The target is a nucleotidyltransferase domain-containing protein from a Chloroflexota bacterium, a member of a broad class of enzymes that transfer nucleotide groups, and the sequence shown may be one domain of it. The binder is an antibody Fv, with heavy chain HC and light chain LC. Every structure and every binding outcome described here came from computation; none was measured. Residues are numbered sequentially along each chain as shown.

Target sequence: MNPRRTRQVRTRKNKRVAPREIRAVVKKITQHFDPERVILFGSYAYGKPNAFSDVDLLVVLKTHERPRAKQIEIVRALSPHPFGMDILVRTPEQLEQRIRLGDPFMQEIAQRGKVLYERPRR

Starting binder, HC then LC: VH: EVQLQESGPSLVKPSQTLSLTCSVTGDSVDLGRWSWIRKFPGNKLEYMGYIHIDGNTYYHPSLKSRISITRDTSKNQYYLQLNSVTTEDTATYYCASNWQQVWGAGTTVTVSS VL: DIVLTQSPATLSVTPGDSVSLSCRASQSVVFDLHWYQQKSHESPRLLIKYAFLKMSGIPSRFSGSGSGTDFTLSINSVETEDFGMYFCQQTAHSPSTFGGGTKLEIK

Computed backbone of the complex, before any changes:
Amino acid sequence: MNPRRTRQVRTRKNKRVAPREIRAVVKKITQHFDPERVILFGSYAYGKPNAFSDVDLLVVLKTHERPRAKQIEIVRALSPHPFGMDILVRTPEQLEQRIRLGDPFMQEIAQRGKVLYERPRR
Amino acid sequence: EVQLQESGPSLVKPSQTLSLTCSVTGDSVDLGRWSWIRKFPGNKLEYMGYIHIDGNTYYHPSLKSRISITRDTSKNQYYLQLNSVTTEDTATYYCASNWQQVWGAGTTVTVSS
Amino acid sequence: DIVLTQSPATLSVTPGDSVSLSCRASQSVVFDLHWYQQKSHESPRLLIKYAFLKMSGIPSRFSGSGSGTDFTLSINSVETEDFGMYFCQQTAHSPSTFGGGTKLEIK
């Protein structure tokens, strides 16, 4: 086996996704979809991410489409993906309702999530 | 784990520019929302503004003509500049992260001749 | 600008008493209303986000309620470490604004 090929196969960096890589994805989302807010959650916001951790993003935007359909659209627009990511879409009204109803997943995002982008008001 | 610390002068003369630094550890100023808030004598709080991920800024309308919030990602710092200060700008200045979940210790600035 | 009116300006209580602090907005903020505690010579501490959502590590004696224009922070059985200033903040409208504060002090 070629030593250089073996070394390349054996070498794996335990490297989390850098902030500027996340910023580039967020910029693409904001330019193409004009969301109200993009919120980082999960291990990259309030945990200890490793090289295998996905970047978890909540995209808050108004849409008449189903959120799942919009999620697929956003995921496709970001292809090819520079790193592992999970994209979740909620309307502003859905986010409010879920927090009010005591949804523990949405409450954790509201409590601990990091707002990466917010549309300027007015 | 995230810590913010304000630094800068404690005394500034009227008409000068107030310049403050927020040094951040445990997080990157490249991401999120990084705010400046001040507390006047008498305990009135004012949200001065913030800088976001793409360098987009928001400023309180009453300050917009004389405020600037900037960052230096290589130093992991962000800054407040407030031009043409008066005695009414005497306050304790705070930097804050992520919807004010984490605040710096605050620095008191007196504007006095 | 949205004016937040906090009342009373001062509450004098004995430890163990239960209290309610009011924040009223000049127009609806839906539930984008947040509560802070600030003790003497300390920076503010976020207690409650979105009117009712307690932040991690906040004692169970604190609770928030309300929507629209009328909001309440409740402290059941005040403890000595609870004395200090309490502020509300709205983030529904630009600019974001704070209330004038309520001082919770020992009787």

The site on the target combined helical residues (Pro19 to Thr30, and Glu96 to Gln111), a strand running from Lys114 to Arg119, and the loop Pro120 to Arg122. It was rich in arginine and lysine, with greasy patches at Ile22, Val26, Val115 and Leu116. In the starting model, HC covered the first helix and the strand, while LC covered the second helical stretch and reached the loop.

The first candidate carried the replacement HC glycine 32 to asparagine, in CDR-H1. Binding to the target was predicted to be impaired, and the parent was retained. Gly32 had lightly touched target Lys114, Val115 and Leu116; Asn32 touched only Lys114. Nearby, HC Leu31 lost its packing on target Arg23, and HC Asn98 lost its packing on Lys114. A side chain where there had been none probably disturbed these neighbors.

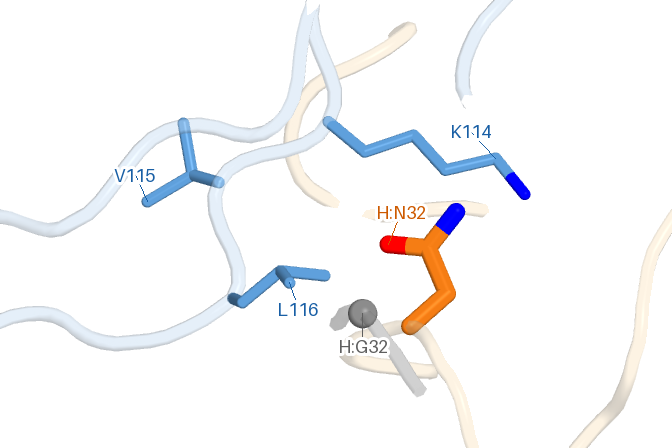
HC glycine 32 to asparagine beside target Lys114, Val115 and Leu116, with the old side chain in gray, the new one in orange and the target in blue. Here and below, any dashes link polar atoms that lie close in one sampled model; some don't hold up in repeat predictions, and the text doesn't count them.

The next candidate carried HC serine 28 to arginine, also in CDR-H1. The variant was thought to be far less able to bind the target than the parent, which stayed in place. Ser28 had packed on target Pro19, whereas the model offered no trustworthy placement for Arg28. The likely reason is that a long, charged side chain gains little from proline, which carries no charge to pair with it.

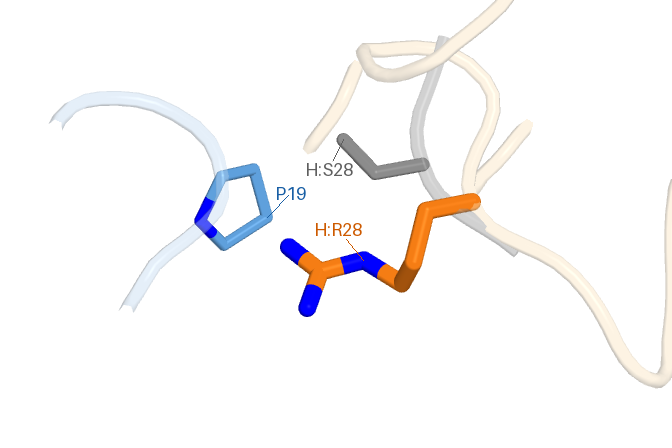
HC serine 28 to arginine, drawn with target Pro19.

Another candidate joined HC aspartate 54 to asparagine, in CDR-H2, with LC leucine 53 to lysine, in CDR-L2. In simulations of the complex it was predicted to bind much less favorably than the parent, which was kept. Asp54 had lightly touched target Arg23 and Lys27, and Leu53 had packed on Gln107, Ala110 and Gln111. Neither new residue was placed reliably. One replacement removed a negative charge near two positive residues and the other put a charge in place of a greasy contact; either may have contributed, and the pair cannot be separated.

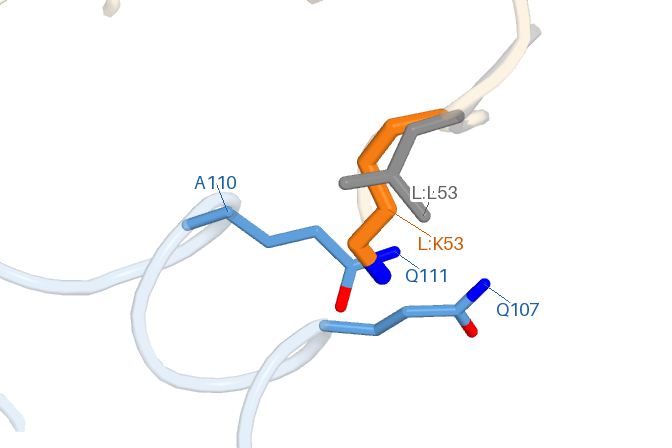
LC leucine 53 to lysine, laid onto the earlier pose, with target Gln107, Ala110 and Gln111.

The candidate with LC phenylalanine 31 to aspartate, in CDR-L1, was predicted to have about the same affinity as the parent, and the replacement was not carried forward. Phe31 had packed on target Glu96. Asp31 sat close to that same glutamate, a like charge, but formed a salt bridge with Arg100. LC Tyr50 also lost its packing on Ala110. Attraction to the arginine may roughly have offset the repulsion and the lost packing.

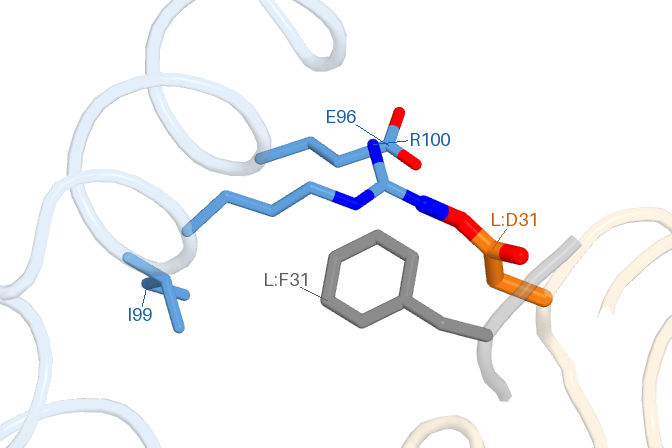
LC phenylalanine 31 to aspartate, near target Glu96, Ile99 and Arg100.

HC glycine 32 to serine was then paired with HC asparagine 98 to isoleucine, the latter in CDR-H3. Given both, the variant was expected to fall far short of the parent, which remained unchanged. The side chain of Asn98 had hydrogen-bonded to the backbone of target Gly113 and packed on Lys114; Gly32 had made only light contacts. Neither new residue had a dependable pose. Isoleucine's side chain cannot form a hydrogen bond, which may have mattered, but the serine could also have contributed.

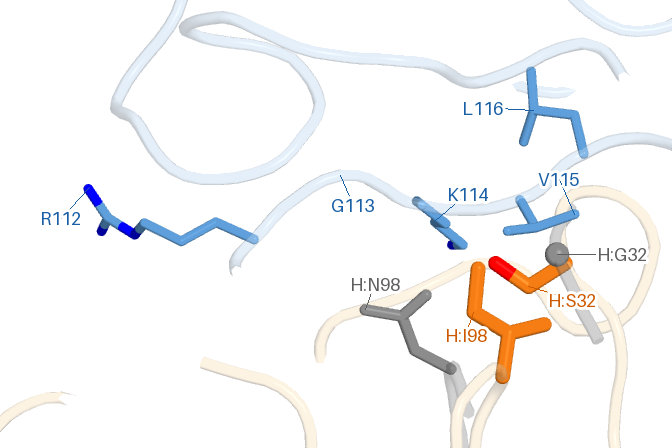
HC glycine 32 to serine and HC asparagine 98 to isoleucine, laid onto the earlier pose, with target Arg112 to Leu116.

HC arginine 33 to glycine, in CDR-H1, was tested next. Binding to the target was predicted to be severely impaired, so the parent stood. Arg33 had formed a salt bridge with target Glu118, and the model could not settle on a position for Gly33. Glycine has no side chain with which to fill this place against the strand, which probably explains at least part of the loss.

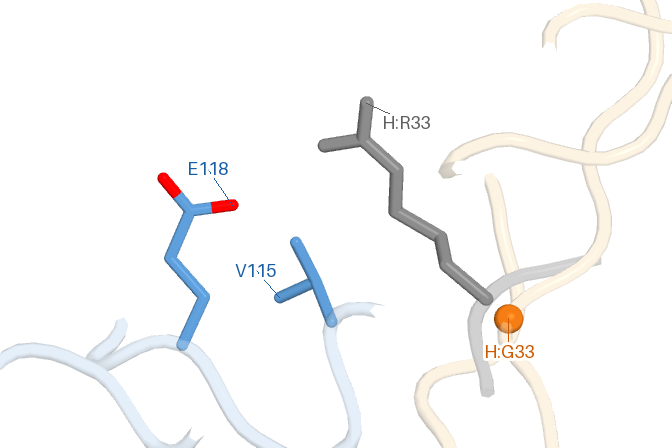
HC arginine 33 to glycine, laid onto the earlier pose, with target Val115 and Glu118.

In CDR-L3, a candidate carried LC serine 94 to tyrosine. It was thought to be about as able to bind the target as the parent, and the serine was retained. Ser94 had only skimmed target Arg121 and Arg122, while Tyr94 packed against Arg121. The larger aromatic side chain therefore made a firmer contact, but the model apparently gave that contact little weight.

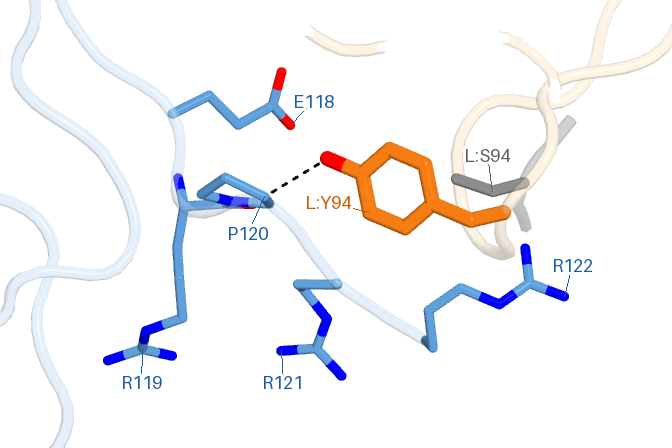
LC serine 94 to tyrosine beside target residues Glu118 to Arg122.

The replacement HC leucine 31 to arginine returned to CDR-H1. In simulations of the complex, this variant was predicted to bind far less favorably than the parent, which was not replaced. Leu31 had packed on target Pro19, Ile22, Arg23 and Leu116, and its backbone had hydrogen-bonded to Lys114. No credible pose was found for Arg31. A positive charge was probably unwelcome among greasy residues and close to the positively charged Arg23 and Lys114.

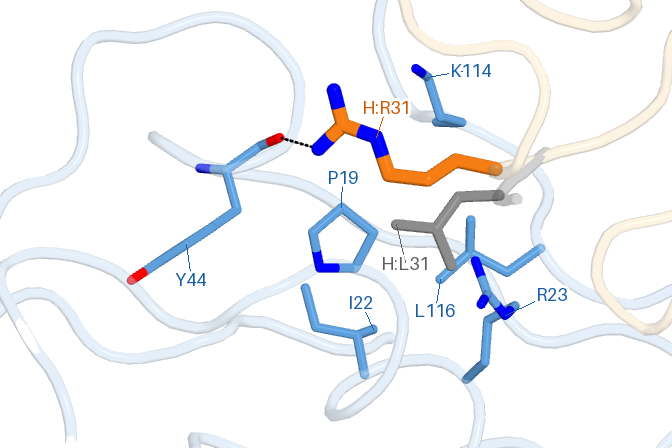
HC leucine 31 to arginine, with target Pro19, Ile22, Arg23, Tyr44, Lys114 and Leu116.

One candidate combined HC aspartate 30 to isoleucine, in CDR-H1, with HC isoleucine 53 to glutamate, in CDR-H2. The pair led to a large predicted loss of affinity, and the parent was kept. Asp30 had lightly touched target Pro19 and Arg23, and Ile53 had packed on Arg23, Val26 and Leu116. Both new side chains lacked a reliable placement. Setting a charged glutamate against Val26 and Leu116 is a plausible cause, but the candidate does not isolate it from the change at position 30.

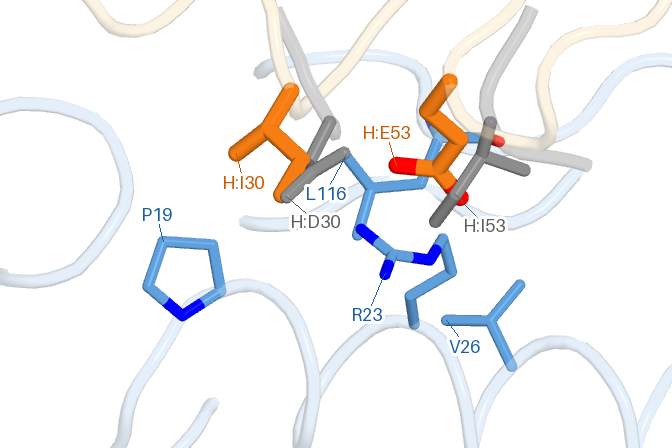
HC aspartate 30 to isoleucine and HC isoleucine 53 to glutamate, with target Pro19, Arg23, Val26 and Leu116.

LC position 31 was revisited with phenylalanine 31 to tyrosine. Given this replacement, the variant was expected to equal the parent, more or less, and phenylalanine was kept. Phe31 had packed on target Glu96; Tyr31 packed on both Glu96 and Arg100. Tyrosine preserved the aromatic ring, which probably explains why so little changed, and the extra contact brought no clear predicted benefit.

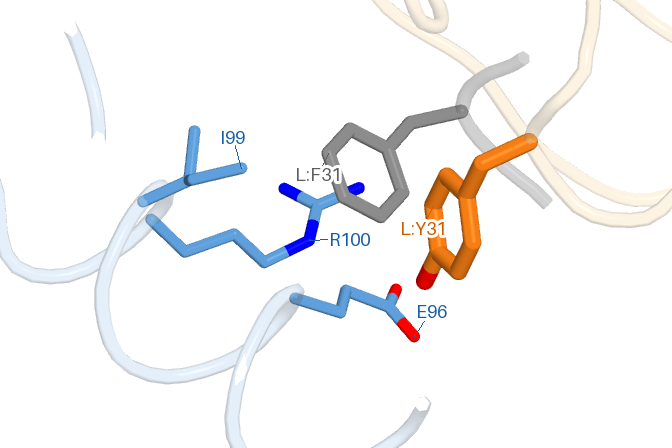
LC phenylalanine 31 to tyrosine, near target Glu96, Ile99 and Arg100.

The following candidate combined HC arginine 33 to leucine with HC asparagine 56 to serine, in CDR-H2. Binding to the target was predicted to be improved, and both replacements were carried into a new parent. The salt bridge from Arg33 to target Glu118 was gone. Leu33 instead packed on Val115 and formed a backbone-to-backbone hydrogen bond with it. HC Leu31 lost its packing on Pro19 and Arg23. Position 56 had no steady target contact before or after. Greasy contact with Val115 may have outweighed the lost charge pair, though a contribution from Ser56 cannot be excluded.

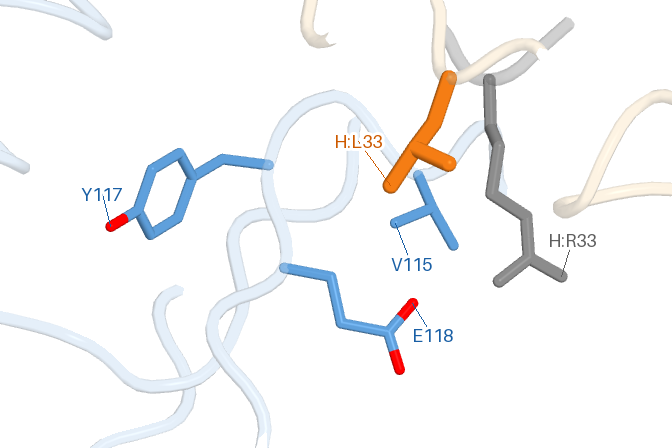
HC arginine 33 to leucine beside target Val115, Tyr117 and Glu118.

On this new parent, HC histidine 52 to phenylalanine, in CDR-H2, was joined with HC tryptophan 99 to glutamate, in CDR-H3. The variant was thought to be less able to bind the target, and the parent was unchanged. His52 had packed on target Tyr117 and its side chain had hydrogen-bonded to the backbone of Glu118. Phe52 packed on Leu116, Tyr117 and Glu118 but lost that hydrogen bond, which its side chain cannot make. Glu99 still packed on Val115, as Trp99 had. HC Leu31 gained packing on Pro19, while HC Leu33 lost its packing on Val115. The lost hydrogen bond may have counted, but the two replacements were not separated.

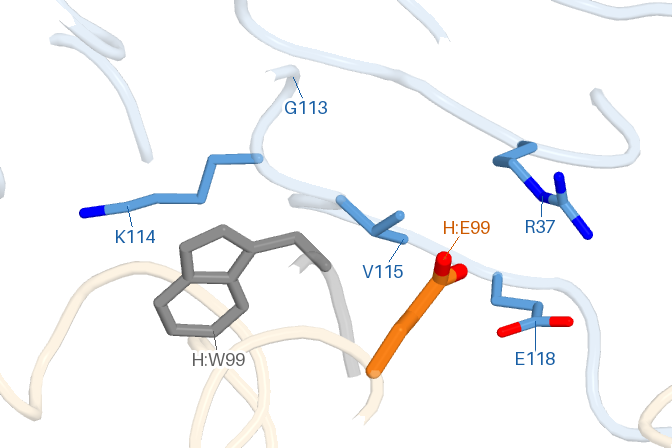
HC tryptophan 99 to glutamate, with target Arg37, Gly113, Lys114, Val115 and Glu118.

A further candidate carried HC tryptophan 99 to proline alone. In simulations of the complex it was predicted to bind more favorably than the parent, and Pro99 was carried forward. Both Trp99 and Pro99 packed on target Val115, and HC Leu33 gained packing on Tyr117. The smaller, still nonpolar proline may have kept the useful contact while leaving its neighbors more room.

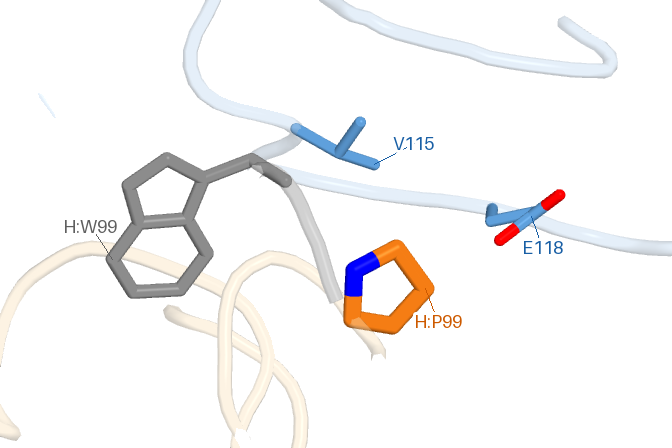
HC tryptophan 99 to proline, with the old binder laid onto the new pose, near target Val115 and Glu118.

HC leucine 33 to phenylalanine was then combined with LC phenylalanine 31 to threonine. The pair gave a large predicted loss of affinity, leaving the parent in place. Leu33 had packed on target Val115, Tyr117 and Glu118 and shared a backbone hydrogen bond with Val115. Phe33 kept only the packing on Tyr117 and Glu118. Thr31 merely skimmed Glu96 and Arg100, where Phe31 had packed on Glu96. The whole pose shifted, and side-chain hydrogen bonds to the target backbone were lost from HC Tyr50 and His52 at Glu118 and from HC Asn98 at Gly113. The bulk of phenylalanine may have forced the shift, but the threonine could have shared in it.

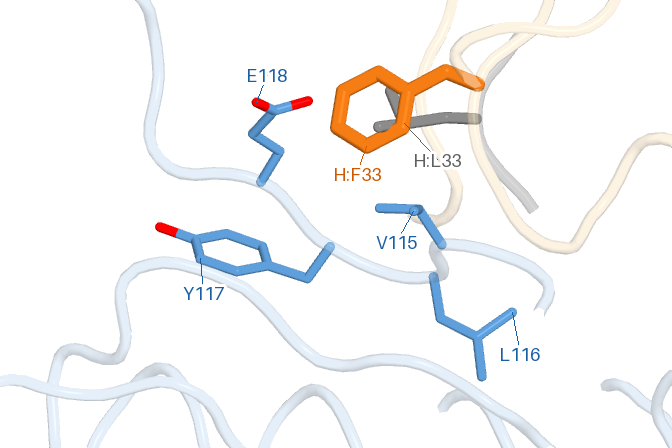
HC leucine 33 to phenylalanine, with target Val115, Leu116, Tyr117 and Glu118.

HC serine 28 to arginine was also tried together with LC phenylalanine 31 to tyrosine. Given both, the variant was expected to fall far short of the parent, which was retained. Ser28 had lightly touched target Pro19 and Phe31 had packed on Glu96; neither replacement was placed with confidence. Each had been tried alone on an earlier parent, where the arginine was predicted to be very costly and the tyrosine nearly neutral. Arg28 is therefore the likelier cause, although the parent had since changed.

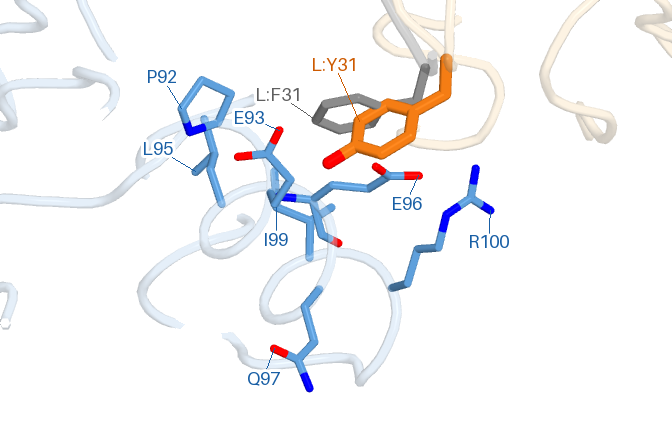
LC phenylalanine 31 to tyrosine, laid onto the earlier pose, near target Pro92 to Gln97, Ile99 and Arg100.

The next candidate carried HC histidine 52 to asparagine. Binding to the target was predicted to be greatly improved, and Asn52 entered the parent. Like His52, it packed on target Tyr117, and its side chain hydrogen-bonded to the backbone of Glu118. The differences lay around it. HC Asp30 gained a hydrogen bond to the backbone of Arg20, HC Asp54 gained one to Thr30, and HC Tyr50 packed on Glu118. In exchange, HC Leu31 lost packing on Lys114, HC Gln101 lost a hydrogen bond to the backbone of Gln111, and LC Leu53 lost packing on Ala110. A smaller polar side chain may have let the surrounding loops settle better, but the contacts at position 52 itself do not explain so large a gain.

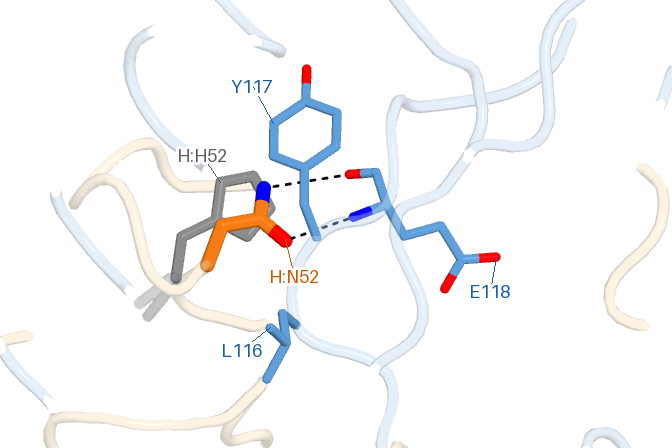
HC histidine 52 to asparagine beside target Leu116, Tyr117 and Glu118.

Another candidate paired HC serine 56 to aspartate with LC phenylalanine 52 to tryptophan, in CDR-L2. The variant was thought to be less able to bind the target than the parent, and neither replacement was adopted. Ser56 had lightly touched target Tyr117; Asp56 formed a salt bridge with Arg122. Phe52 had packed on Ile99 and Arg100, and Trp52 added Gln107. HC Gln101 regained its hydrogen bond to the backbone of Gln111. However, LC Asp32 lost its salt bridge with Arg121, LC His93 lost packing on Arg122, and LC Ser94 exchanged packing on Pro120 for packing on Arg121. The losses around the loop may have outweighed the gains, and the contacts do not show which replacement was responsible.

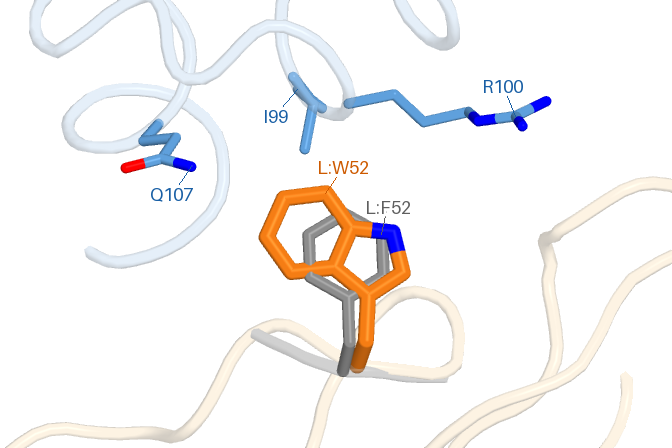
LC phenylalanine 52 to tryptophan, with target Ile99, Arg100 and Gln107.

The best design overall carried HC arginine 33 to leucine, HC histidine 52 to asparagine, HC asparagine 56 to serine and HC tryptophan 99 to proline. It was predicted to bind far better than the starting design, and its interface was modelled with confidence.

Best design, HC then LC: VH: EVQLQESGPSLVKPSQTLSLTCSVTGDSVDLGLWSWIRKFPGNKLEYMGYINIDGSTYYHPSLKSRISITRDTSKNQYYLQLNSVTTEDTATYYCASNPQQVWGAGTTVTVSS VL: DIVLTQSPATLSVTPGDSVSLSCRASQSVVFDLHWYQQKSHESPRLLIKYAFLKMSGIPSRFSGSGSGTDFTLSINSVETEDFGMYFCQQTAHSPSTFGGGTKLEIK

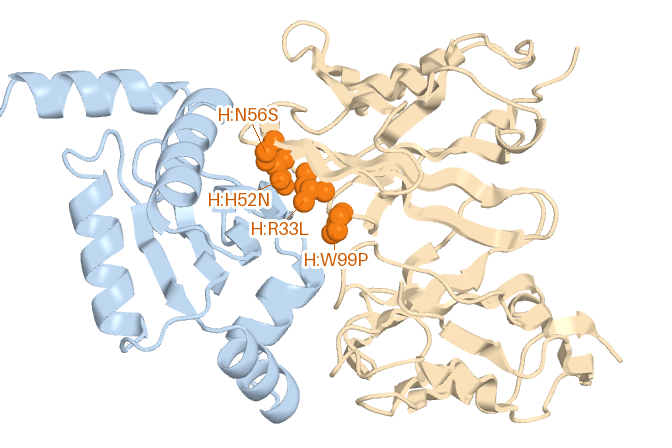
The whole complex, with the target in pale blue, the binder in pale orange and the side chains that differ from the starting design as orange spheres.

Taken together, the predictions favored a binder that met the strand with compact, mostly greasy side chains and the target's positive residues with well-placed negative ones. At HC 33, leucine against Val115 was favored, though it arrived together with Ser56; glycine fared badly, as did phenylalanine in a paired test. HC 31 and probably HC 53 called for greasy residues facing Ile22, Val26 and Leu116, and arginine at 31 was strongly disfavored. HC 28 favored a small residue beside Pro19, not arginine. HC 32 seemed best left as glycine. HC 52 favored asparagine, which packed on Tyr117 and hydrogen-bonded to the Glu118 backbone, and HC 99 favored proline against Val115.

Acidic residues suited the basic parts of the site: in the best model, HC Asp27 paired with Lys114, HC Asp30 with Arg23 and LC Asp32 with Arg121. An added charge pair was no guarantee, however, as the candidate with Asp56 showed. On LC, position 31 tolerated phenylalanine, tyrosine or aspartate, and position 94 tolerated serine or tyrosine, so neither seemed a strong lever. LC Leu53 and Phe52 were best kept as greasy contacts with the second helical stretch, though their replacements were tested only in pairs. Above all, the predictions advised against placing new positive charge near Pro19, Arg23 and Lys114, and, less certainly, against bulk that might shift the pose along the strand.